# Substitutions in a minibinder against a Deinococcus RNA-binding protein

The starting design was an 82-residue, three-helix minibinder modelled against an RNA-binding protein from Deinococcus, or possibly one domain of it.

Target: MRDLAEVVKYLAQSVVDHPESVVVKTKRGPETTYYIHVHDGEEGRIIGKNGRVIQAIRTIARGLNTNRNRVQVDLSSKK

Starting design: MSWAERAFNIFLEFLESNLPSSPEALRELARALSEIAEALLSIAEEYSGEKAEEYRRLAESVLRFRREVMREAREALARESQ

Backbone model:
């Protein structure tokens, strides 16, 4: 089974000018959280107008999730 | 070959193994893909030339994928009708 982190990474890479800087880190726990890291200043591309891009990424990840744990997707605030 | 074509193939491969089975879940996925495509087209408007074309090609790739998801949604609905 492929990792949902790859899907989240692909989607994040598609909307930024620096796809080479995109990293997705996975935090496991009661929920699995995928943290998106992007080139400094590109966080707005992941959020999108009215939060529509990050919400779409969440919907896609949840729709493709085959695990019992719930899935979250967030931007990382760390550099 | 463009980065977009390689990434799209990876996404297609993941889908073959993980697509949800219900028509409602598939339609929800398609709506989310539409939001991604709309964002890409909006980004393309910020640029001109090759960069704008790259974002338009990415949007087209996402929309091709959305068409496949919608086809699966129609097929899933048909199975539920039997």
């Amino acid at each position: 089974m492929r990792d949902l982190a790859e899907v989240v990474k692909y989607l994040a890479q598609s909307v930024v000018d620096h796809p080479e800087s995109v990293v997705v880190k996975t935090k496991r726990g009661p929920e699995t959280t995928y943290y998106i890291h992007v080139h400094d200043g590109e966080e707005g591309r992941i959020i999108g107008k009215n939060g529509r891009v990050i919400q779409a990424i969440r919907t896609i990840a949840r729709g493709l999730n085959t695990n019992r744990n719930r899935v979250q997707v967030d931007l990382s605030s760390k550099k | 070959m463009s980065w977009a074509e390689r990434a799209f193939n990876i996404f297609l491969e993941f889908l073959e193994s993980n697509l949800p089975s219900s028509p409602e879940a598939l339609r929800e996925l398609a709506r989310a893909l539409s939001e991604i495509a709309e964002a890409l087209l909006s980004i393309a408007e910020e640029y001109s030339g090759e960069k704008a074309e790259e974002y338009r090609r990415l949007a087209e790739s996402v929309l091709r994928f959305r068409r496949e998801v919608m086809r699966e949604a129609r097929e899933a609905l048909a199975r539920e009708s039997q």

Binder helix 1 lay along the target's N-terminal helix, helix 2 crossed target A56, T59 and I60, and the following loop and helix 3 met target D17 and R45. All structures and outcomes here are computed predictions, untested by experiment. Each variant was built on, and compared with, the current lead.

## A7R and F14A

Under A7R and F14A, predicted affinity went up. Binder R7 rested on target Y10, as the alanine had. The ring of binder F14 had lain across target R2, D3, L4, V7 and L64, whereas A14 only grazed R2. The ring may have been crowding this partly charged patch, though neither substitution was tested alone. Both were carried forward.

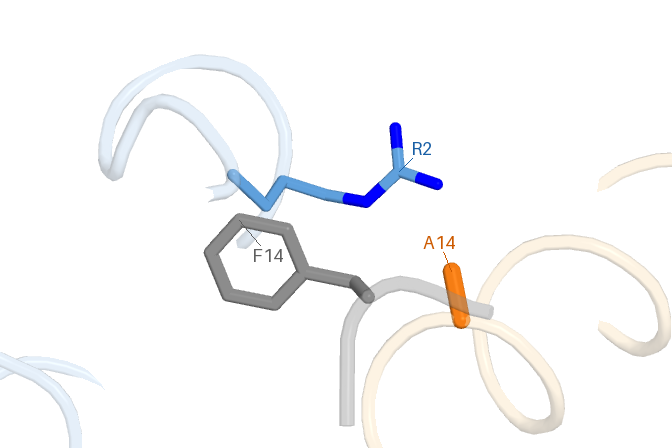
F14A near target R2, with the old binder overlaid on the new pose (old side chain gray, new orange, target residues blue). Throughout, dashed lines are the polar contacts of just the one model drawn; some don't hold up in repeat predictions, and the text doesn't count them.

## A32L and L33K

The complex bearing A32L and L33K was likely far looser, with no reliable pose. Binder A32 had fitted against target A56, T59 and I60, and L33 had skimmed I60. Leucine may have overfilled the first site, or lysine buried a charge at the second.

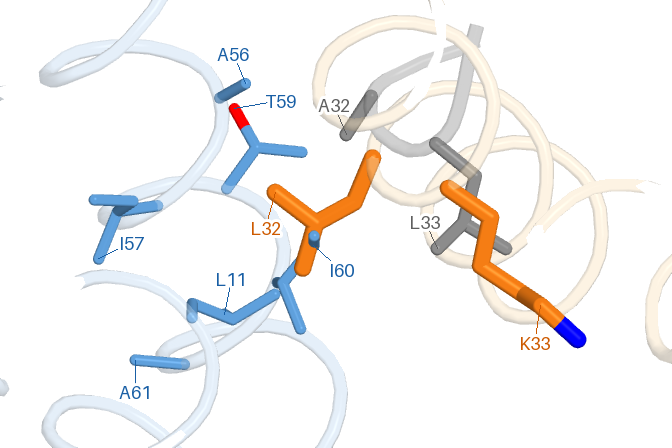
A32L and L33K overlaid on the earlier pose, near target A56, T59 and I60.

## F8L and Y47E

F8L and Y47E shifted predicted binding very unfavorably. Binder F8 had covered target Y10 and S14, while leucine hardly reached S14. Binder Y47 had hydrogen-bonded to target D17 and R45. Glutamate formed a salt bridge with R45 but put negative charge beside D17, a probable repulsion, and binder E46 lost its own bridge to R45.

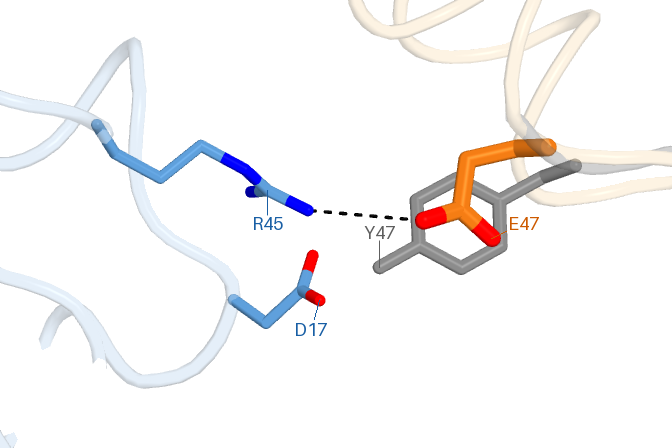
Y47E beside target D17 and R45.

## A14F and Y47H

With A14F and Y47H introduced, predicted affinity fell. The restored binder F14 leaned on target R2 without regaining its original contacts. Binder H47 kept the hydrogen bond to target D17 but lost the one to R45, perhaps because histidine was too short to span them.

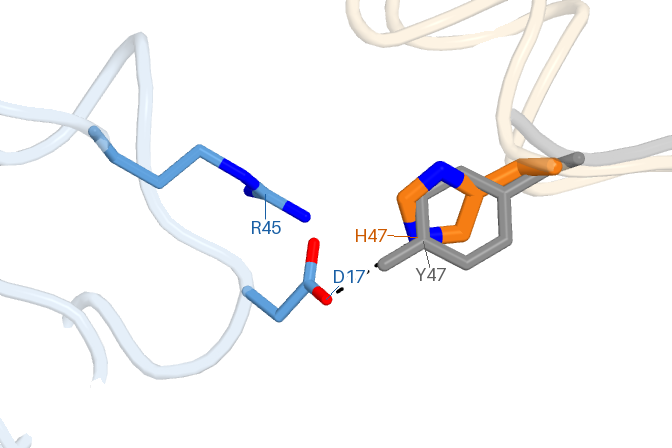
Y47H beside target D17 and R45.

## L15I and E28D

Under L15I and E28D, expected affinity went down. Binder I15 still met target L64, but the shorter D28 nearly lost the contact E28 had made with target T59. Isoleucine and aspartate both favor helices less than the residues they replaced, which may have contributed.

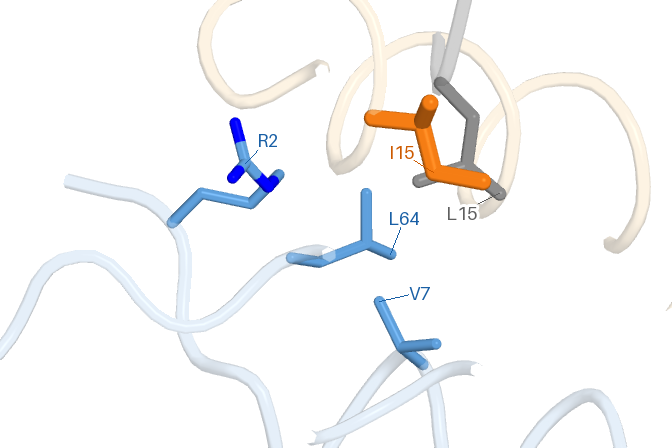
L15I near target R2, V7 and L64.

## F11V and Y55F

The complex with F11V and Y55F was likely much looser. Binder V11 kept the phenylalanine's partners, target V7, Y10 and L11, with less bulk. Binder Y55 had rested on target V15 and hydrogen-bonded to the V16 and D17 backbone and the D17 and R45 side chains. Phenylalanine, lacking the hydroxyl, lost all these bonds, a plausible source of the drop.

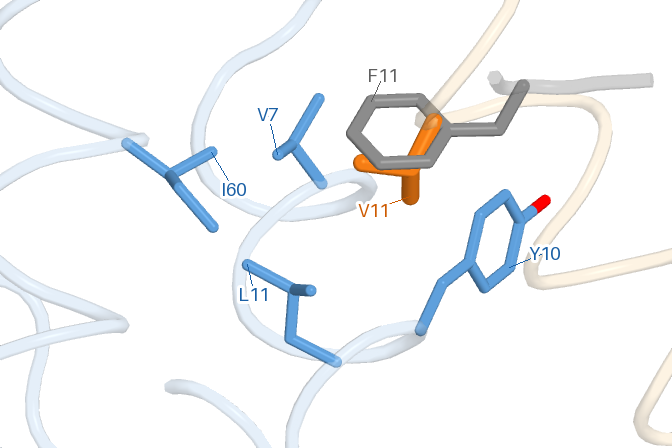
F11V near target V7, Y10 and L11, with the old binder overlaid on the new pose.

## F8L and Y55H

F8L and Y55H moved modelled binding sharply for the worse. Binder L8 only brushed target Y10, and H55 only brushed target S14. Histidine can form hydrogen bonds but made none of the tyrosine's, suggesting that reach mattered as well as polarity.

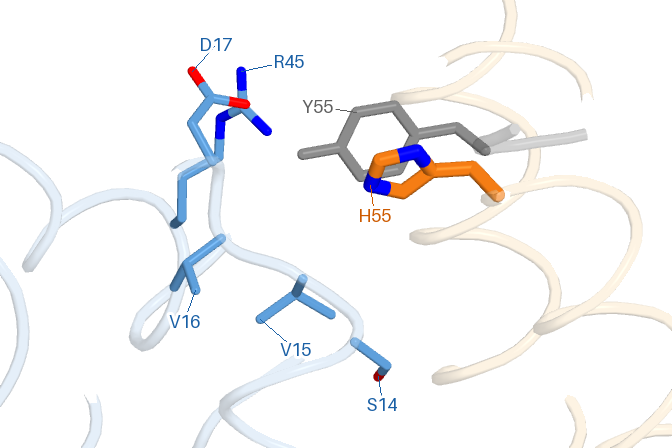
Y55H near target S14, V15, V16, D17 and R45.

## F11W and E46V

With F11W and E46V, computed affinity fell steeply. Binder W11 stayed on target Y10 and L11 but lost V7, so the larger ring apparently fitted less well. Valine at binder position 46 gave up the salt bridge to target R45, and binder Y55 lost part of its hold too.

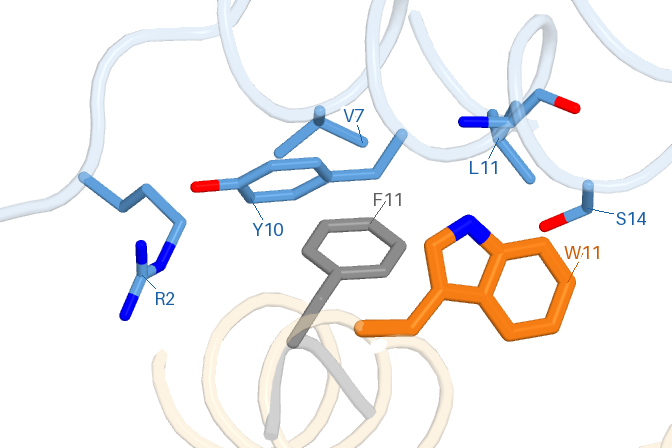
F11W near target V7, Y10 and L11.

## F11V and P20H

Under F11V and P20H, predicted affinity declined. Binder V11 again met target V7, Y10 and L11, probably filling the space less fully. Binder H20 lost the proline's light touch on target G63 and L64. The drop was milder than when Y55F accompanied F11V, consistent with a separate cost for losing that hydroxyl.

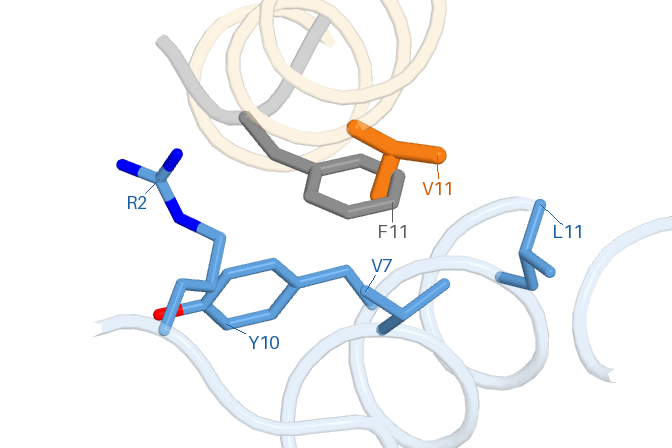
F11V near target V7, Y10 and L11.

## N18P and Y55F

The complex bearing N18P and Y55F was likely far weaker. In the binder loop, N18 had contacted target M1, whereas proline only grazed R2 and may have constrained the backbone. Binder F55 again lost the hydrogen bonds to target V16, D17 and R45, strengthening the case for the hydroxyl.

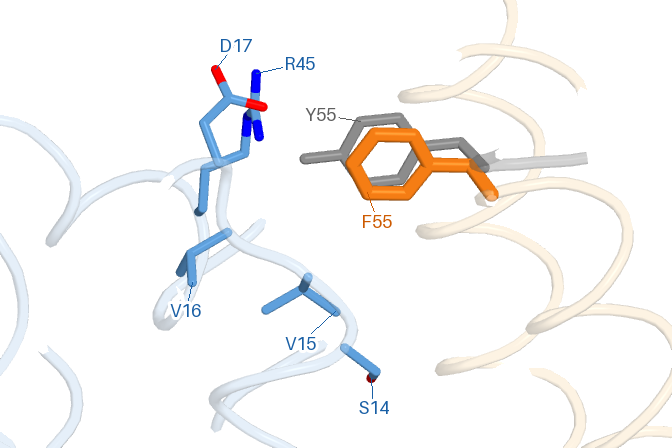
Y55F near target V16, D17 and R45.

## N18S and L29M

N18S and L29M shifted predicted binding favorably. Binder position 18 left target M1 and, as serine, skimmed L64. Binder position 29 moved from target I60 to L64, while binder L33 settled onto I60. Flexible methionine may have spread the packing over this hydrophobic patch, though its share cannot be separated from the serine's. This variant became the current lead.

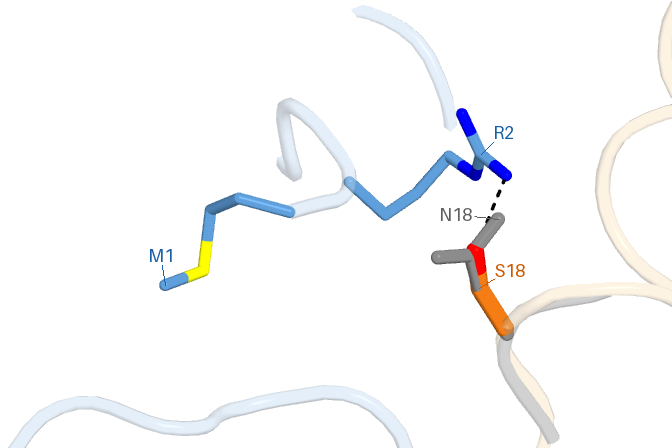
N18S near target M1 and R2.

## R7S and Y55I

With R7S and Y55I introduced, expected affinity plunged. Binder position 7 only grazed target Y10 before and after. Binder I55 made no lasting contact, and binder Y47 also lost its hydrogen bond to target R45. The tyrosines may have supported each other in one polar network.

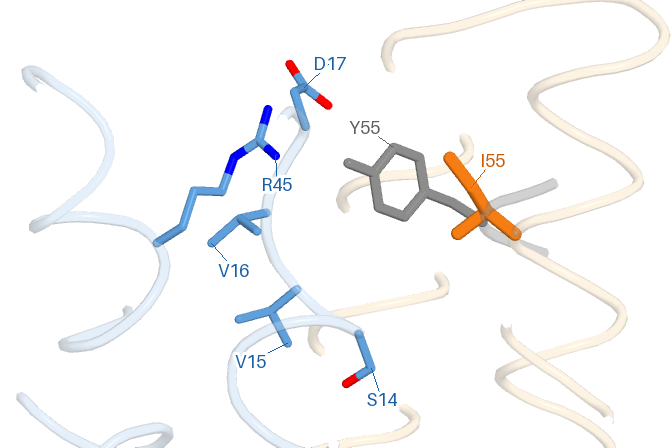
Y55I near target V16, D17 and R45.

## F8L and E38R

Under F8L and E38R, modelled affinity went down. Binder F8 had covered target Y10, L11 and S14, and leucine held none of them. Binder position 38 had no lasting target contact with either charge, making the lost ring the likelier cause.

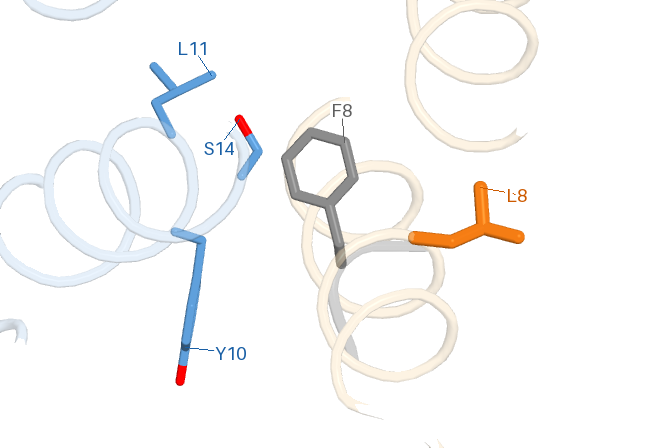
F8L near target Y10, L11 and S14.

## R7K and E35D

The complex with R7K and E35D was likely about as tight as the current lead's. Binder K7 lay more fully against target Y10, and D35 stayed against target R52. Both substitutions preserved charge and partner, which may explain the tolerance. Neither was kept.

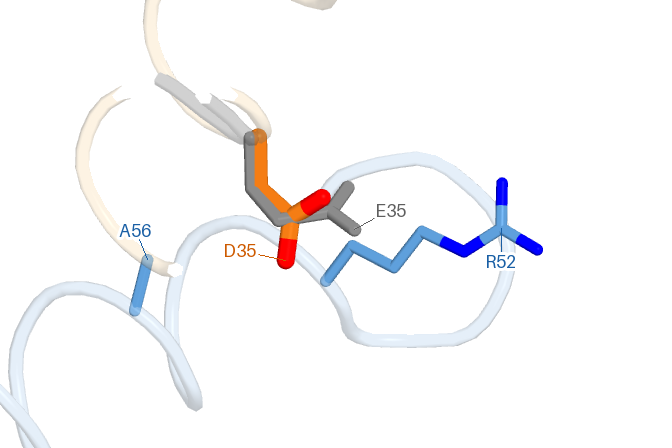
E35D near target R52 and A56.

## A14L and L58F

A14L and L58F shifted predicted binding unfavorably. Binder L14, like the alanine, found no lasting partner, and F58 met target S14 as leucine had. Binder F8, however, lost target Y10, L11 and S14, so added bulk may have displaced a useful ring.

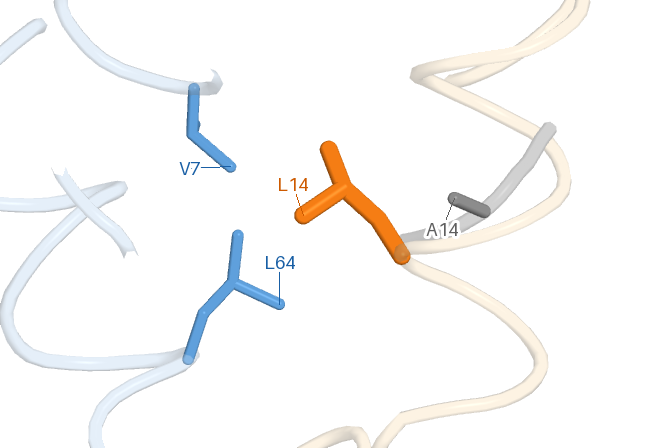
A14L near target V7 and L64, with the old binder overlaid on the new pose.

## A14I and E46A

With A14I and E46A, computed affinity fell. Binder I14 gained contact with target R2 and Y10, but binder F8 came away from Y10 and L11. Alanine at binder position 46 could not keep the salt bridge to target R45. Either loss could have outweighed the new packing.

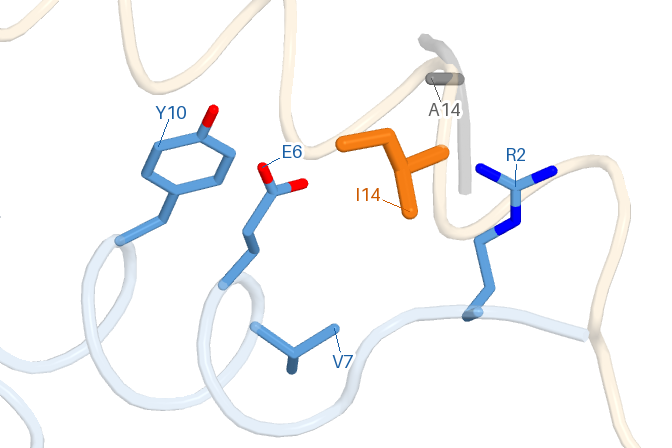
A14I near target R2 and Y10.

## P20D and Y47L

Under P20D and Y47L, predicted affinity dropped heavily. Binder D20 lost the proline's slight contact with target G63 and L64, and L47 had no polar group to offer target D17 and R45. The pose shifted and binder F8 lost its packing, as might follow from releasing an anchor.

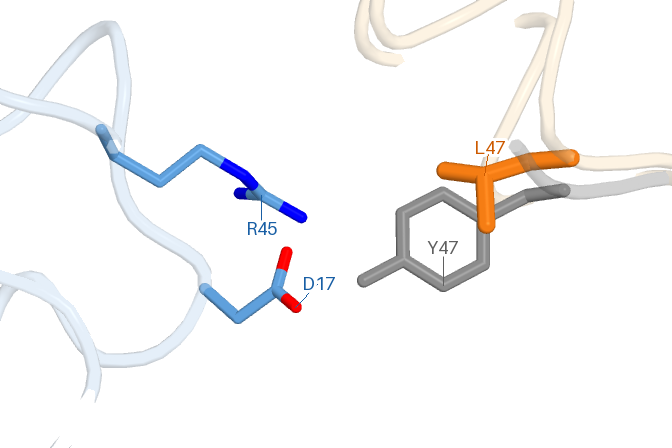
Y47L beside target D17 and R45.

## R7M and A39H

The complex bearing R7M and A39H was likely little different in strength. Binder M7 rested on target Y10. Where binder A39 had skimmed target V53, histidine met V15, R45 and V53 and hydrogen-bonded to the R45 backbone. But the pose moved and binder F8 lost its contacts, perhaps cancelling the gain. The current lead stayed.

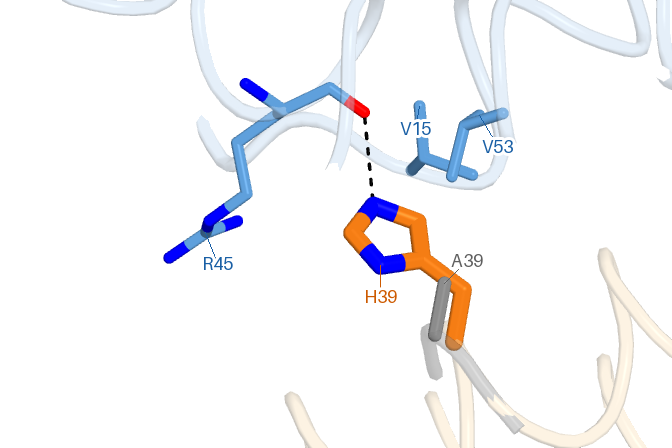
A39H near target V15, R45 and V53.

## A39N and K51E

A39N and K51E shifted expected binding very unfavorably, leaving no trustworthy pose. Binder K51 had formed a salt bridge with target D17, so glutamate would probably have been repelled. Asparagine replaced the alanine near target V53, and its contribution remained unknown.

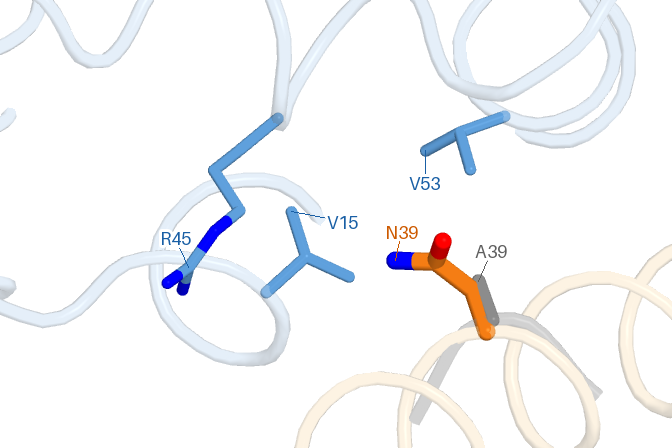
A39N near target V15, R45 and V53.

## The final design

The best design carried A7R, F14A, N18S and L29M. It was predicted to bind far better than the start, with a confidently modelled interface.

Final design: MSWAERRFNIFLEALESSLPSSPEALREMARALSEIAEALLSIAEEYSGEKAEEYRRLAESVLRFRREVMREAREALARESQ

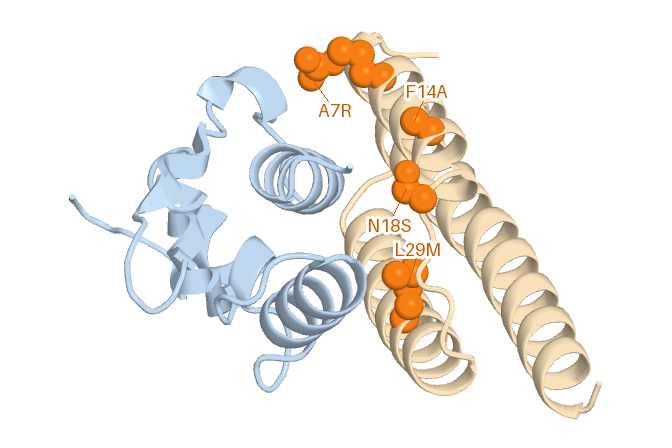
The final complex, target pale blue and binder pale orange, with side chains that differ from the start as orange spheres.

## What this target wants

Because substitutions came in pairs, preferences at single positions remain inferences. The predictions most clearly favored a polar network around target D17 and R45: tyrosines at binder positions 47 and 55, a positive charge at 51 and an acid at 46. Every variant that replaced one of these fared worse.

They also favored phenylalanines at binder positions 8 and 11, against target V7, Y10, L11 and S14, with a small residue at 14. Target A56, T59, I60 and L64 were best served by compact binder A32 and hydrophobic L15, M29, L33 and I36, with serine in the loop at 18. Binder L40 and I43 covered target V15 but were never varied. Binder positions 7 and 35 appeared more forgiving.

The predictions argued against acids facing target D17, removing or shortening the binder's tyrosine hydrogen-bonding groups, resizing its rings at 8 and 11, adding bulk or charge at 32 and 33, and gaining contacts at the expense of binder F8.